Any binder to this site on bacterial coproporphyrinogen oxidase faced a mixed surface: a face built largely of strands, where valines and aromatic rings lay among arginines, histidines, a lysine and several acids. The chemical problem was to cover the greasy parts without stranding the charges between them.

The target sequence was: MNPDLVRNYLTSLQDRLCATFEEVDGKAKFITDEWKRAEGGGGRTRVIAGGSVIEKGGVAFSDVRGHALPPSATIARPELAGKGFRAMGVSVVQHPLNPYCPTSHMNVRFFCTDGTLIRFVVRRRLRPDAILRLR

The starting antibody Fv was: VH: EVQLVESGGGLVQPGGSLRLSCAASGFTFSNIFLSWVRQAPGKGLEWVSVIANGRKADYADSVKGRFTISRHNSKNTLYLQMNSLRAEDTAVYYCARINMFDGVWGQGTTVTVSS VL: DIVMTQSPSFLSASVGDRVTITCRASQGIDDFLAWYQQKPGKAPKLLIYAADLLESGVPSRFSGSGSGTEFTLTISSLQPEDFATYYCQQNYDFPRWTFGQGTKLEIK

Co-folded model of the target and the binder:
Amino acid sequence: MNPDLVRNYLTSLQDRLCATFEEVDGKAKFITDEWKRAEGGGGRTRVIAGGSVIEKGGVAFSDVRGHALPPSATIARPELAGKGFRAMGVSVVQHPLNPYCPTSHMNVRFFCTDGTLIRFVVRRRLRPDAILRLR
Amino acid sequence: EVQLVESGGGLVQPGGSLRLSCAASGFTFSNIFLSWVRQAPGKGLEWVSVIANGRKADYADSVKGRFTISRHNSKNTLYLQMNSLRAEDTAVYYCARINMFDGVWGQGTTVTVSS
Amino acid sequence: DIVMTQSPSFLSASVGDRVTITCRASQGIDDFLAWYQQKPGKAPKLLIYAADLLESGVPSRFSGSGSGTEFTLTISSLQPEDFATYYCQQNYDFPRWTFGQGTKLEIK
């Protein structure tokens, strides 16, 4: 696994999601918050509010580092004990103005050490037609 | 290095007003989420308000219409204007930067609403 | 709002014990769950983020697990300085992050 290719994929995914949400809404625009984490890494959080279709929402990219893998990652692979980690991901939350439309969520996460993939997570709580639009 | 310092707490009568301030340092203040969270004596943590970039804000139902969150980016300062105060607003008020990967809190400032 | 329910509300244990605190969310929140420690007169301190990732400077005896609706905080060998109230907090439903009611841990 090449972490830099994963990072580029995730930042591109964030850009495409934000563009799609702006197109669907037609009025509101995302505002970007770039942040750094003292322990290593940072992120790029984009938020939207006051739209014609979207009441509020966010699309967050993160690329953070930590010093030690959690026990859940080292139980089956004890040779990894004491190694640091890199966690990258995109998460989405979208609250529609229409109270009969449910909140939409998505999360894609890559969790790795030394370029070795430890955990890959995809969670989606999007409506089927909303998912098709976000591709 | 990242620090949040609250001020402006005190004793105030019911129906009164008070403005809390939160001085931020050690990070780029603009374009981040900042929150107020309160804790009544002997009680748990209650989210009060959040402000995103600009004037996009949200409030807990218990304070909506009475409290106004604002920020002054060039002064690195977050504010909470509290009007029409009630006894149940008595609490320690924390300024916080909360996201999925971060939870930095100030030490809090105490507001007592009492006759 | 997403309701976060902790159990137990109160816990008494001896130094060296293994302690587990649970947190249940009223709906799925993936791994968007943080654990905070709060000592009397102090601000909350972040222990665990993203359900199972340890914040820098937090002792390795603390660990988190879970996803979806059910989460645990475990202290593998309780120390005297671990006397505190512990809160779970979801950061899934932006901007309305909610906290559990707290678990007060006392050392026998």
């Amino acid at each position: 696994m090449n972490p830099d290719l994963v990072r580029n994929y995730l930042t591109s995914l964030q850009d495409r999601l934000c563009a799609t949400f702006e197109e669907v809404d037609g009025k509101a625009k995302f505002i970007t918050d770039e942040w750094k984490r003292a322990e290593g890494g940072g992120g790029r959080t984009r938020v939207i509010a006051g739209g014609s279709v979207i009441e509020k929402g966010g699309v967050a990219f993160s690329d953070v580092r930590g010093h030690a893998l959690p026990p859940s990652a080292t139980i089956a692979r004890p040779e990894l004990a004491g190694k640091g980690f890199r966690a990258m991901g995109v998460s989405v939350v979208q609250h529609p103005l229409n109270p009969y439309c449910p909140t939409s969520h998505m999360n894609v996460r890559f969790f790795c050490t030394d370029g070795t993939l430890i955990r890959f997570v995809v969670r989606r709580r999007l409506r089927p037609d909303a998912i098709l639009r976000l591709r | 290095e990242v620090q949040l310092v609250e001020s402006g707490g005190g004793l105030v009568q019911p129906g009164g007003s008070l403005r809390l301030s939160c001085a931020a340092s050690g990070f780029t203040f603009s374009n981040i989420f900042l929150s107020w969270v309160r804790q009544a004596p002997g009680k748990g943590l209650e989210w009060v308000s959040v402000i995103a970039n600009g004037r996009k804000a949200d409030y807990a139902d218990s304070v909506k219409g009475r409290f106004t969150i604002s920020r002054h980016n060039s002064k690195n300062t977050l504010y909470l204007q509290m009007n029409s105060l009630r006894a149940e607003d008595t609490a320690v008020y924390y300024c916080a930067r909360i996201n999925m990967f971060d939870g930095v809190w100030g030490q809090g400032t105490t507001v007592t609403v009492s006759s | 709002d997403i309701v976060m329910t902790q159990s137990p509300s109160f816990l008494s244990a001896s130094v060296g014990d293994r302690v587990t605190i649970t947190c249940r969310a009223s709906q799925g929140i993936d791994d968007f769950l943080a654990w905070y420690q709060q000592k009397p007169g102090k601000a909350p301190k972040l222990l665990i983020y993203a359900a199972d990732l340890l914040e820098s400077g937090v002792p390795s005896r603390f660990s988190g697990s879970g996803s979806g609706t059910e989460f645990t905080l475990t202290i593998s060998s309780l120390q005297p300085e671990d006397f505190a109230t512990y809160y779970c907090q979801q950061n899934y439903d932006f901007p309305r992050w909610t906290f559990g009611q707290g678990t007060k841990l006392e050392i026998k």

Every structure and outcome here came from a computational model, and none was tested at the bench. Numbering runs sequentially along each chain, not by an antibody scheme. Residues marked heavy or light belong to the antibody, and all others to the target. A script chose the swaps, making each on the best design so far, the baseline.

The first round tried heavy D58E, and predicted binding worsened. Heavy Asp58, in CDR-H2, had formed a salt bridge with the target's Lys56, whereas the glutamate variant could not be placed with confidence. Since the charge was unchanged, the extra methylene probably put the carboxylate in a less useful position.

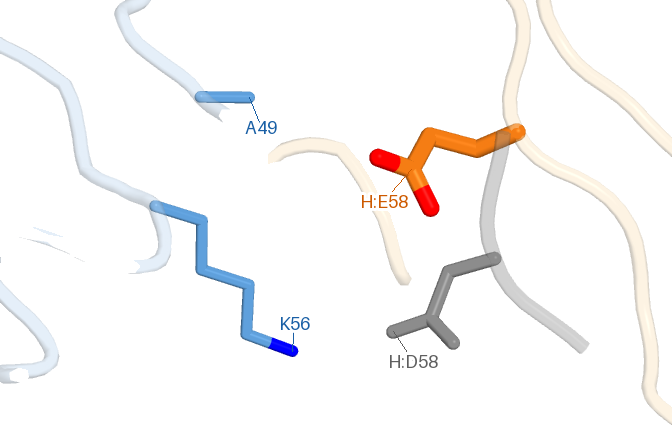
Heavy D58E near the target's Ala49 and Lys56, with the old side chain gray, the new one orange and target residues blue. Each close-up shows one of several predicted models, with close polar atoms joined by dashes; the text counts only contacts that most of the models share.

In round two, the light D31K variant was predicted to bind far more weakly. Light Asp31 of CDR-L1 had paired with Arg109, and with lysine there the model found no reliable arrangement. Reversing the charge presumably turned an attraction into a repulsion.

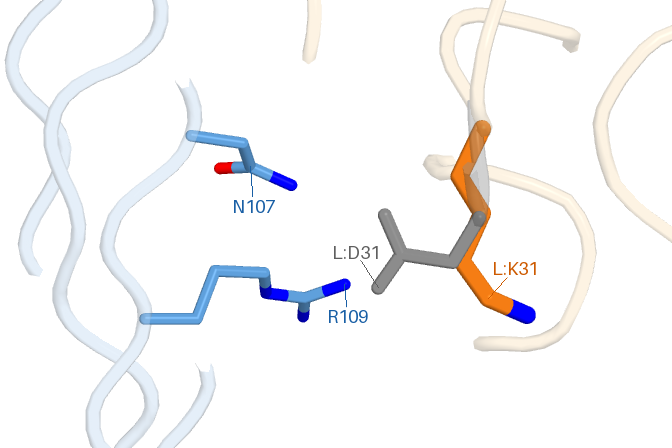
Light D31K beside the target's Asn107 and Arg109.

Round three combined light D30Q and light S56H, leaving the modelled hold on the target much looser. Light Asp30 in CDR-L1 had rested against Arg123 and made a salt bridge to Arg125, while light Ser56 in CDR-L2 had touched and hydrogen-bonded to Glu39. The variant's position was uncertain. Removing an acid beside arginines was a plausible cost, but the bulkier histidine could also have contributed.

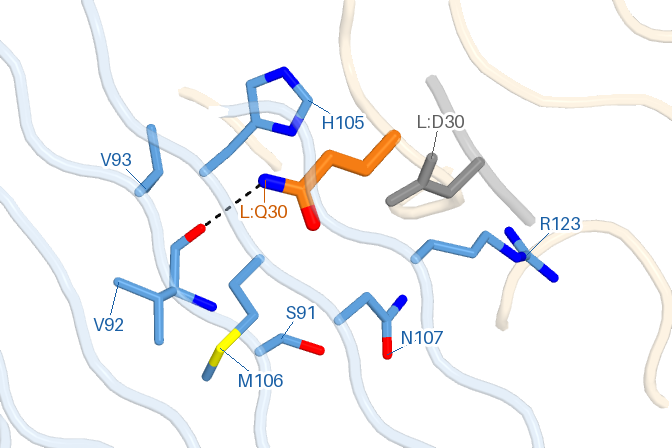
Light D30Q with the target's Ser91, Val93, His105, Asn107 and Arg123.

For light Y49D with light Y92I, in round four, the computed verdict was far worse. Light Tyr49, a framework residue, and light Tyr92, in CDR-L3, had lain against and hydrogen-bonded to Arg37 and His105 respectively. No dependable pose survived. An aspartate might seem a natural partner for arginine, but it lacks tyrosine's reach and flat face, and isoleucine has no ring to offer histidine. Either loss could have mattered.

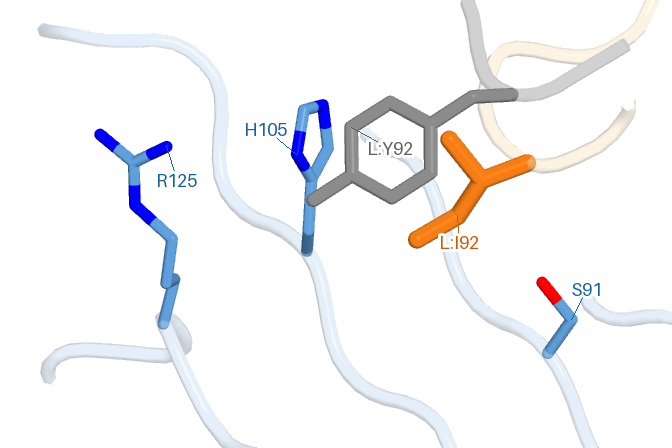
Light Y92I among the target's Ser91, His105 and Arg125.

Round five's light E55D variant was expected to bind about as well as the baseline. Light Glu55, in CDR-L2, had a salt bridge to Arg37, and the aspartate kept it. The shorter acid also sat near the like-charged Glu39, and light Ser56 lost its hydrogen bond to that residue. This position apparently tolerated either length, but the swap was not kept.

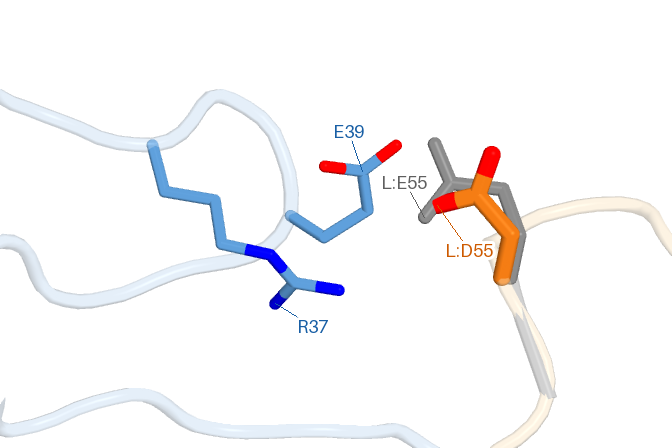
Light E55D with the target's Arg37 and Glu39.

Heavy M100V and light P95K, made together in round six, greatly loosened the predicted grip. Heavy Met100 in CDR-H3 had leaned on Arg109, while light Pro95 in CDR-L3 had no consistent target contact. The variant did not settle convincingly. Valine may have been too short to replace methionine, or losing proline may have relaxed the loop while adding a positive charge near the target's Lys56.

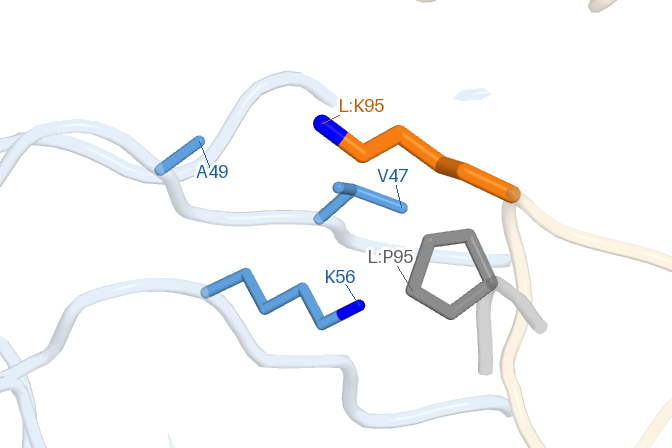
Light P95K near the target's Val47, Ala49 and Lys56.

Round seven brought heavy I32H, and computed binding fell sharply. Heavy Ile32, in CDR-H1, had only grazed Asp33, yet the histidine variant had no trustworthy placement. The contacts did not explain so large an effect, though the isoleucine may have supported the loop's own shape.

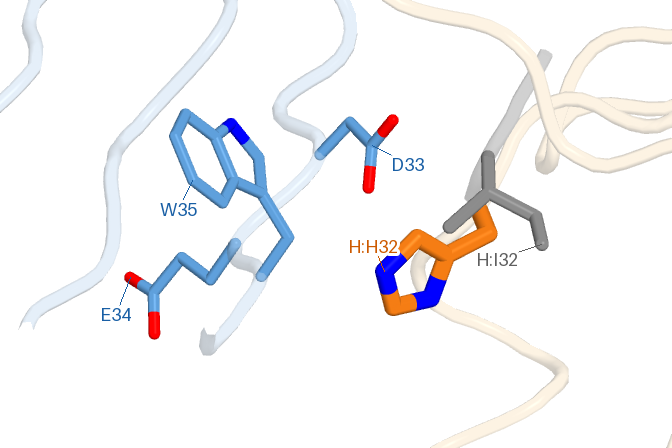
Heavy I32H alongside the target's Asp33, Glu34 and Trp35.

In round eight, the variant carrying light L53G and light S56G was modelled as a much weaker binder. Light Leu53 in CDR-L2 had nestled against Pro70, Phe85 and Phe111, and light Ser56 had engaged Glu39. With both side chains gone, the docking became unreliable. Uncovering that hydrophobic cluster seemed a likely penalty, although the serine's loss and the flexibility of glycine could not be separated from it.

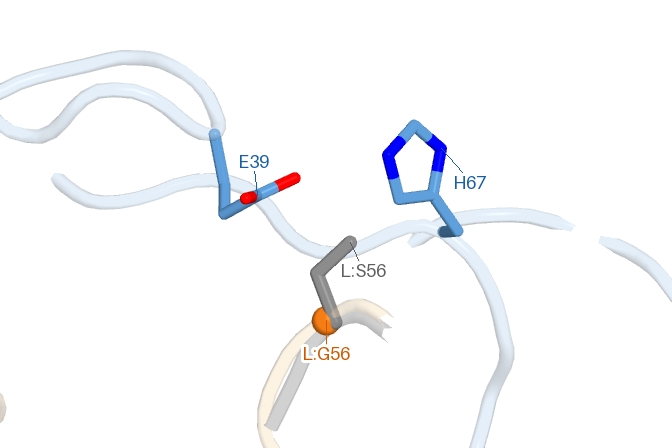
Light S56G, laid onto the earlier design's pose, with the target's Glu39 and His67.

Light D93S, in round nine, left the predicted hold far looser. Light Asp93 of CDR-L3 had hydrogen-bonded to His95, and the serine variant gave no clear binding geometry. Serine can hydrogen-bond too, but this histidine-rich spot seemed to need the reach or charge of a carboxylate.

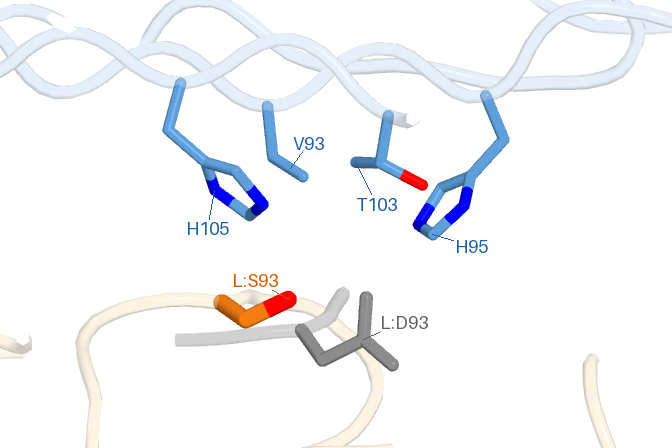
Light D93S among the target's Val93, His95, Thr103 and His105.

Round ten paired heavy K56N with light Y92F, and the modelled verdict was worse. Heavy Lys56 in CDR-H2 had lain against Ile31 and Ala49, and light Tyr92 had met His105 with both packing and a hydrogen bond. The new complex was too uncertain to read. A short polar asparagine would be a poor cover for those nonpolar residues, and phenylalanine lacks the hydroxyl, so either swap could have been responsible.

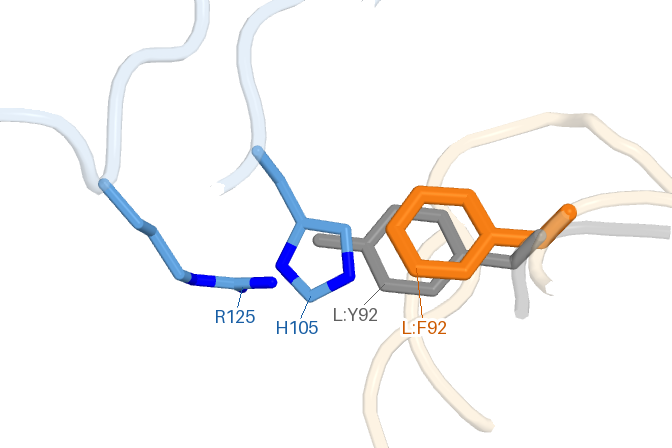
Light Y92F beside the target's His105 and Arg125.

With light F32L and light L53M, the round eleven variant was predicted to bind more weakly. Light Phe32 in CDR-L1 had covered Ser91 and Asn107, and light Leu53 had fitted the Pro70, Phe85 and Phe111 cluster. No firm pose emerged. Both replacements were still hydrophobic, which suggested that shape mattered at one or both positions. So far the starting design remained the baseline.

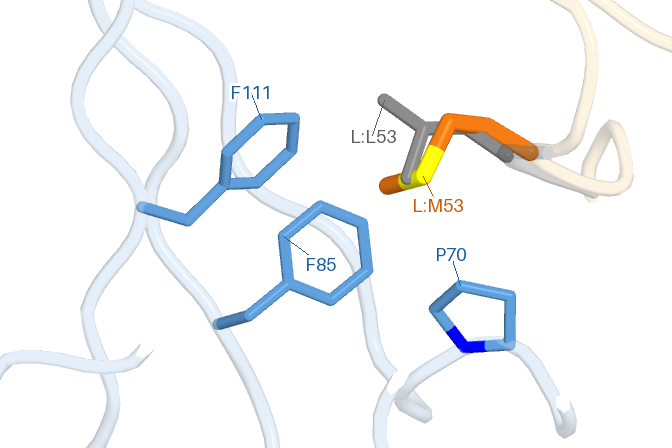
Light L53M with the target's Pro70, Phe85 and Phe111.

Round twelve joined light Y92F with light R96I and tightened the predicted hold. Light Phe92 still lay against His105, without the tyrosine's hydrogen bond. Light Arg96 in CDR-L3 had stood close to the target's Lys56, positive against positive, whereas the isoleucine only brushed it. Elsewhere, light Ser56 lost its hydrogen bond to Glu39. Relief of repulsion was an attractive explanation, but neither swap was tested alone. Both were carried into the new baseline.

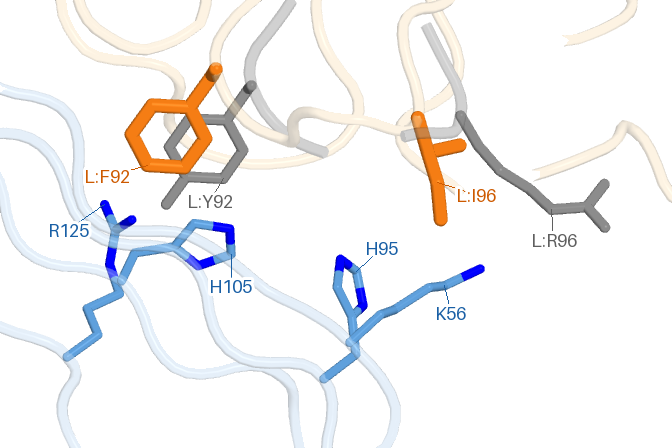
Light Y92F and light R96I with the target's Lys56, His95, His105 and Arg125.

In round thirteen came heavy K56L, and predicted binding improved greatly. In the new baseline, heavy Lys56 had made only a glancing contact with Ala49. The leucine packed against Val47 and the target's own Lys56. Nearby, heavy Asn53 gained contact with Asp33 and heavy Arg55 with Ile31, while light Phe94 lost touch with Gly58. Leucine probably helped by supplying nonpolar surface as well as removing a positive charge. The asparagine of round ten had removed that charge too, but offered no such surface. This swap joined the baseline.

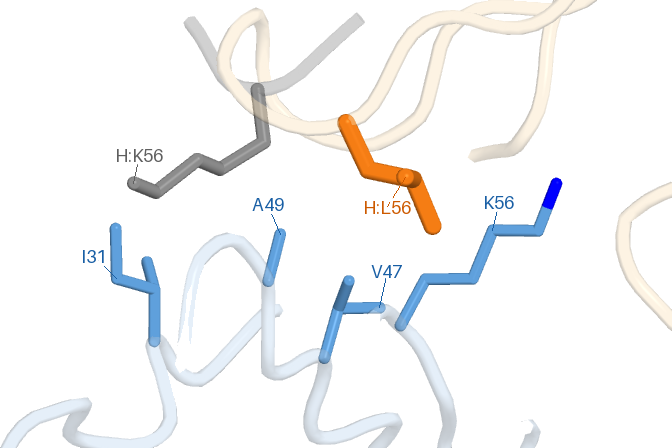
Heavy K56L among the target's Ile31, Val47, Ala49 and Lys56.

Round fourteen's light D52P variant was expected to bind far more weakly. Light Asp52, in CDR-L2, had touched Pro70, hydrogen-bonded to Ser72 and formed a salt bridge with Arg119. Proline traded all that for contact with Ala73. Hydrogen bonds appeared from light Asp30 to Asn107 and light Asp93 to His95, but heavy Asn31 lost its grip on Glu34 and Trp35, and light Phe94 regained Gly58 while losing its backbone bond to His95. The gains apparently could not replace a well-placed carboxylate, and proline may also have strained the loop.

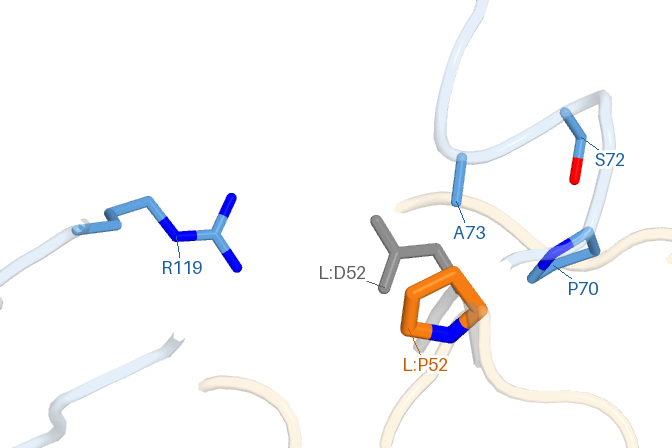
Light D52P with the target's Pro70, Ser72, Ala73 and Arg119.

Light F94R, in round fifteen, loosened the modelled hold. Light Phe94 of CDR-L3 had covered Val47 and Gly57, with its backbone hydrogen-bonded to His95. The arginine instead bonded to the side chain and backbone of Ser91. Light Glu55 recovered its salt bridge to Arg37 and light Ser56 re-engaged Glu39, while heavy Asn31 lost Trp35 and light Asp93 its bond to His105. The new polar contacts seemed a poor exchange for a ring on a nonpolar patch.

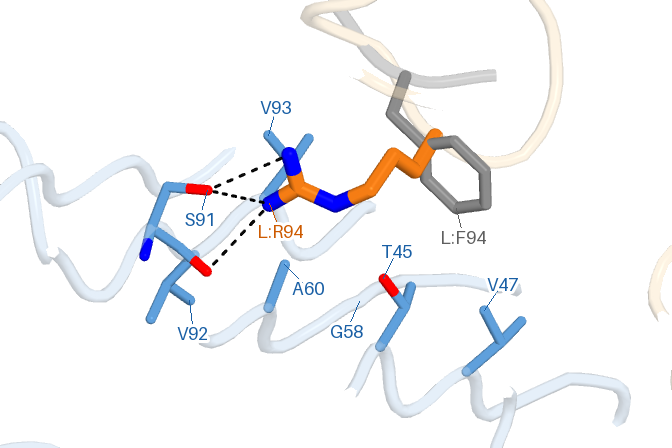
Light F94R among the target's Thr45, Val47, Gly58, Ser91 and Val93.

The best design was therefore that of round thirteen, carrying heavy K56L, light Y92F and light R96I. It had a confidently modelled interface and was predicted to bind far better than the start.

Its sequence was: VH: EVQLVESGGGLVQPGGSLRLSCAASGFTFSNIFLSWVRQAPGKGLEWVSVIANGRLADYADSVKGRFTISRHNSKNTLYLQMNSLRAEDTAVYYCARINMFDGVWGQGTTVTVSS VL: DIVMTQSPSFLSASVGDRVTITCRASQGIDDFLAWYQQKPGKAPKLLIYAADLLESGVPSRFSGSGSGTEFTLTISSLQPEDFATYYCQQNFDFPIWTFGQGTKLEIK

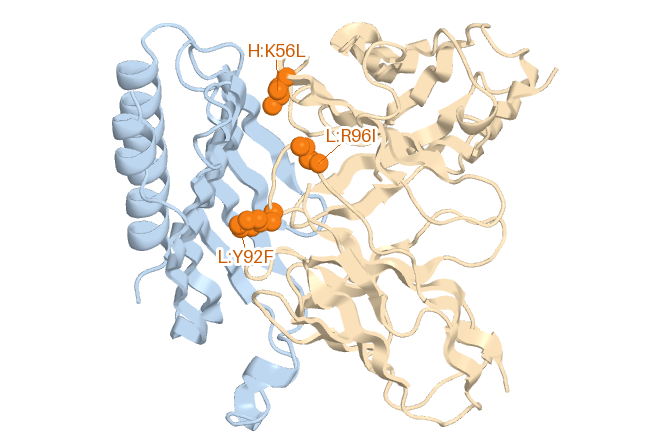
The whole final complex, with the target pale blue, the binder pale orange and side chains that differ from the start as orange spheres.

For this target, the predictions favored acids facing the basic residues: aspartate at light 31 for Arg109, light 52 for Arg119 and Ser72, and heavy 58 for Lys56, with light Asp93 beside the histidines. Light Asp30 paired with Arg123 and Arg125, though it was never changed alone. Light 55 accepted either acid.

Between the charges, they favored fitted nonpolar side chains, most clearly leucine at heavy 56 and phenylalanine at light 94, both over Val47. With less direct evidence, they supported light Leu53 in the Pro70, Phe85 and Phe111 cluster, aromatic rings at light 32, 49 and 92, heavy Met100 against Arg109, and an uncharged residue at light 96. Heavy Phe101 covered Ser62 and Val64, and heavy Asn31 and Asn53 held the stretch from Asp33 to Trp35, but these went unvaried. The predictions argued against positive charges facing Arg109 or the target's Lys56, against trading hydrophobic cover for hydrogen bonds, and against assuming that a conservative swap, or one at a lightly touching position such as heavy Ile32, would be harmless.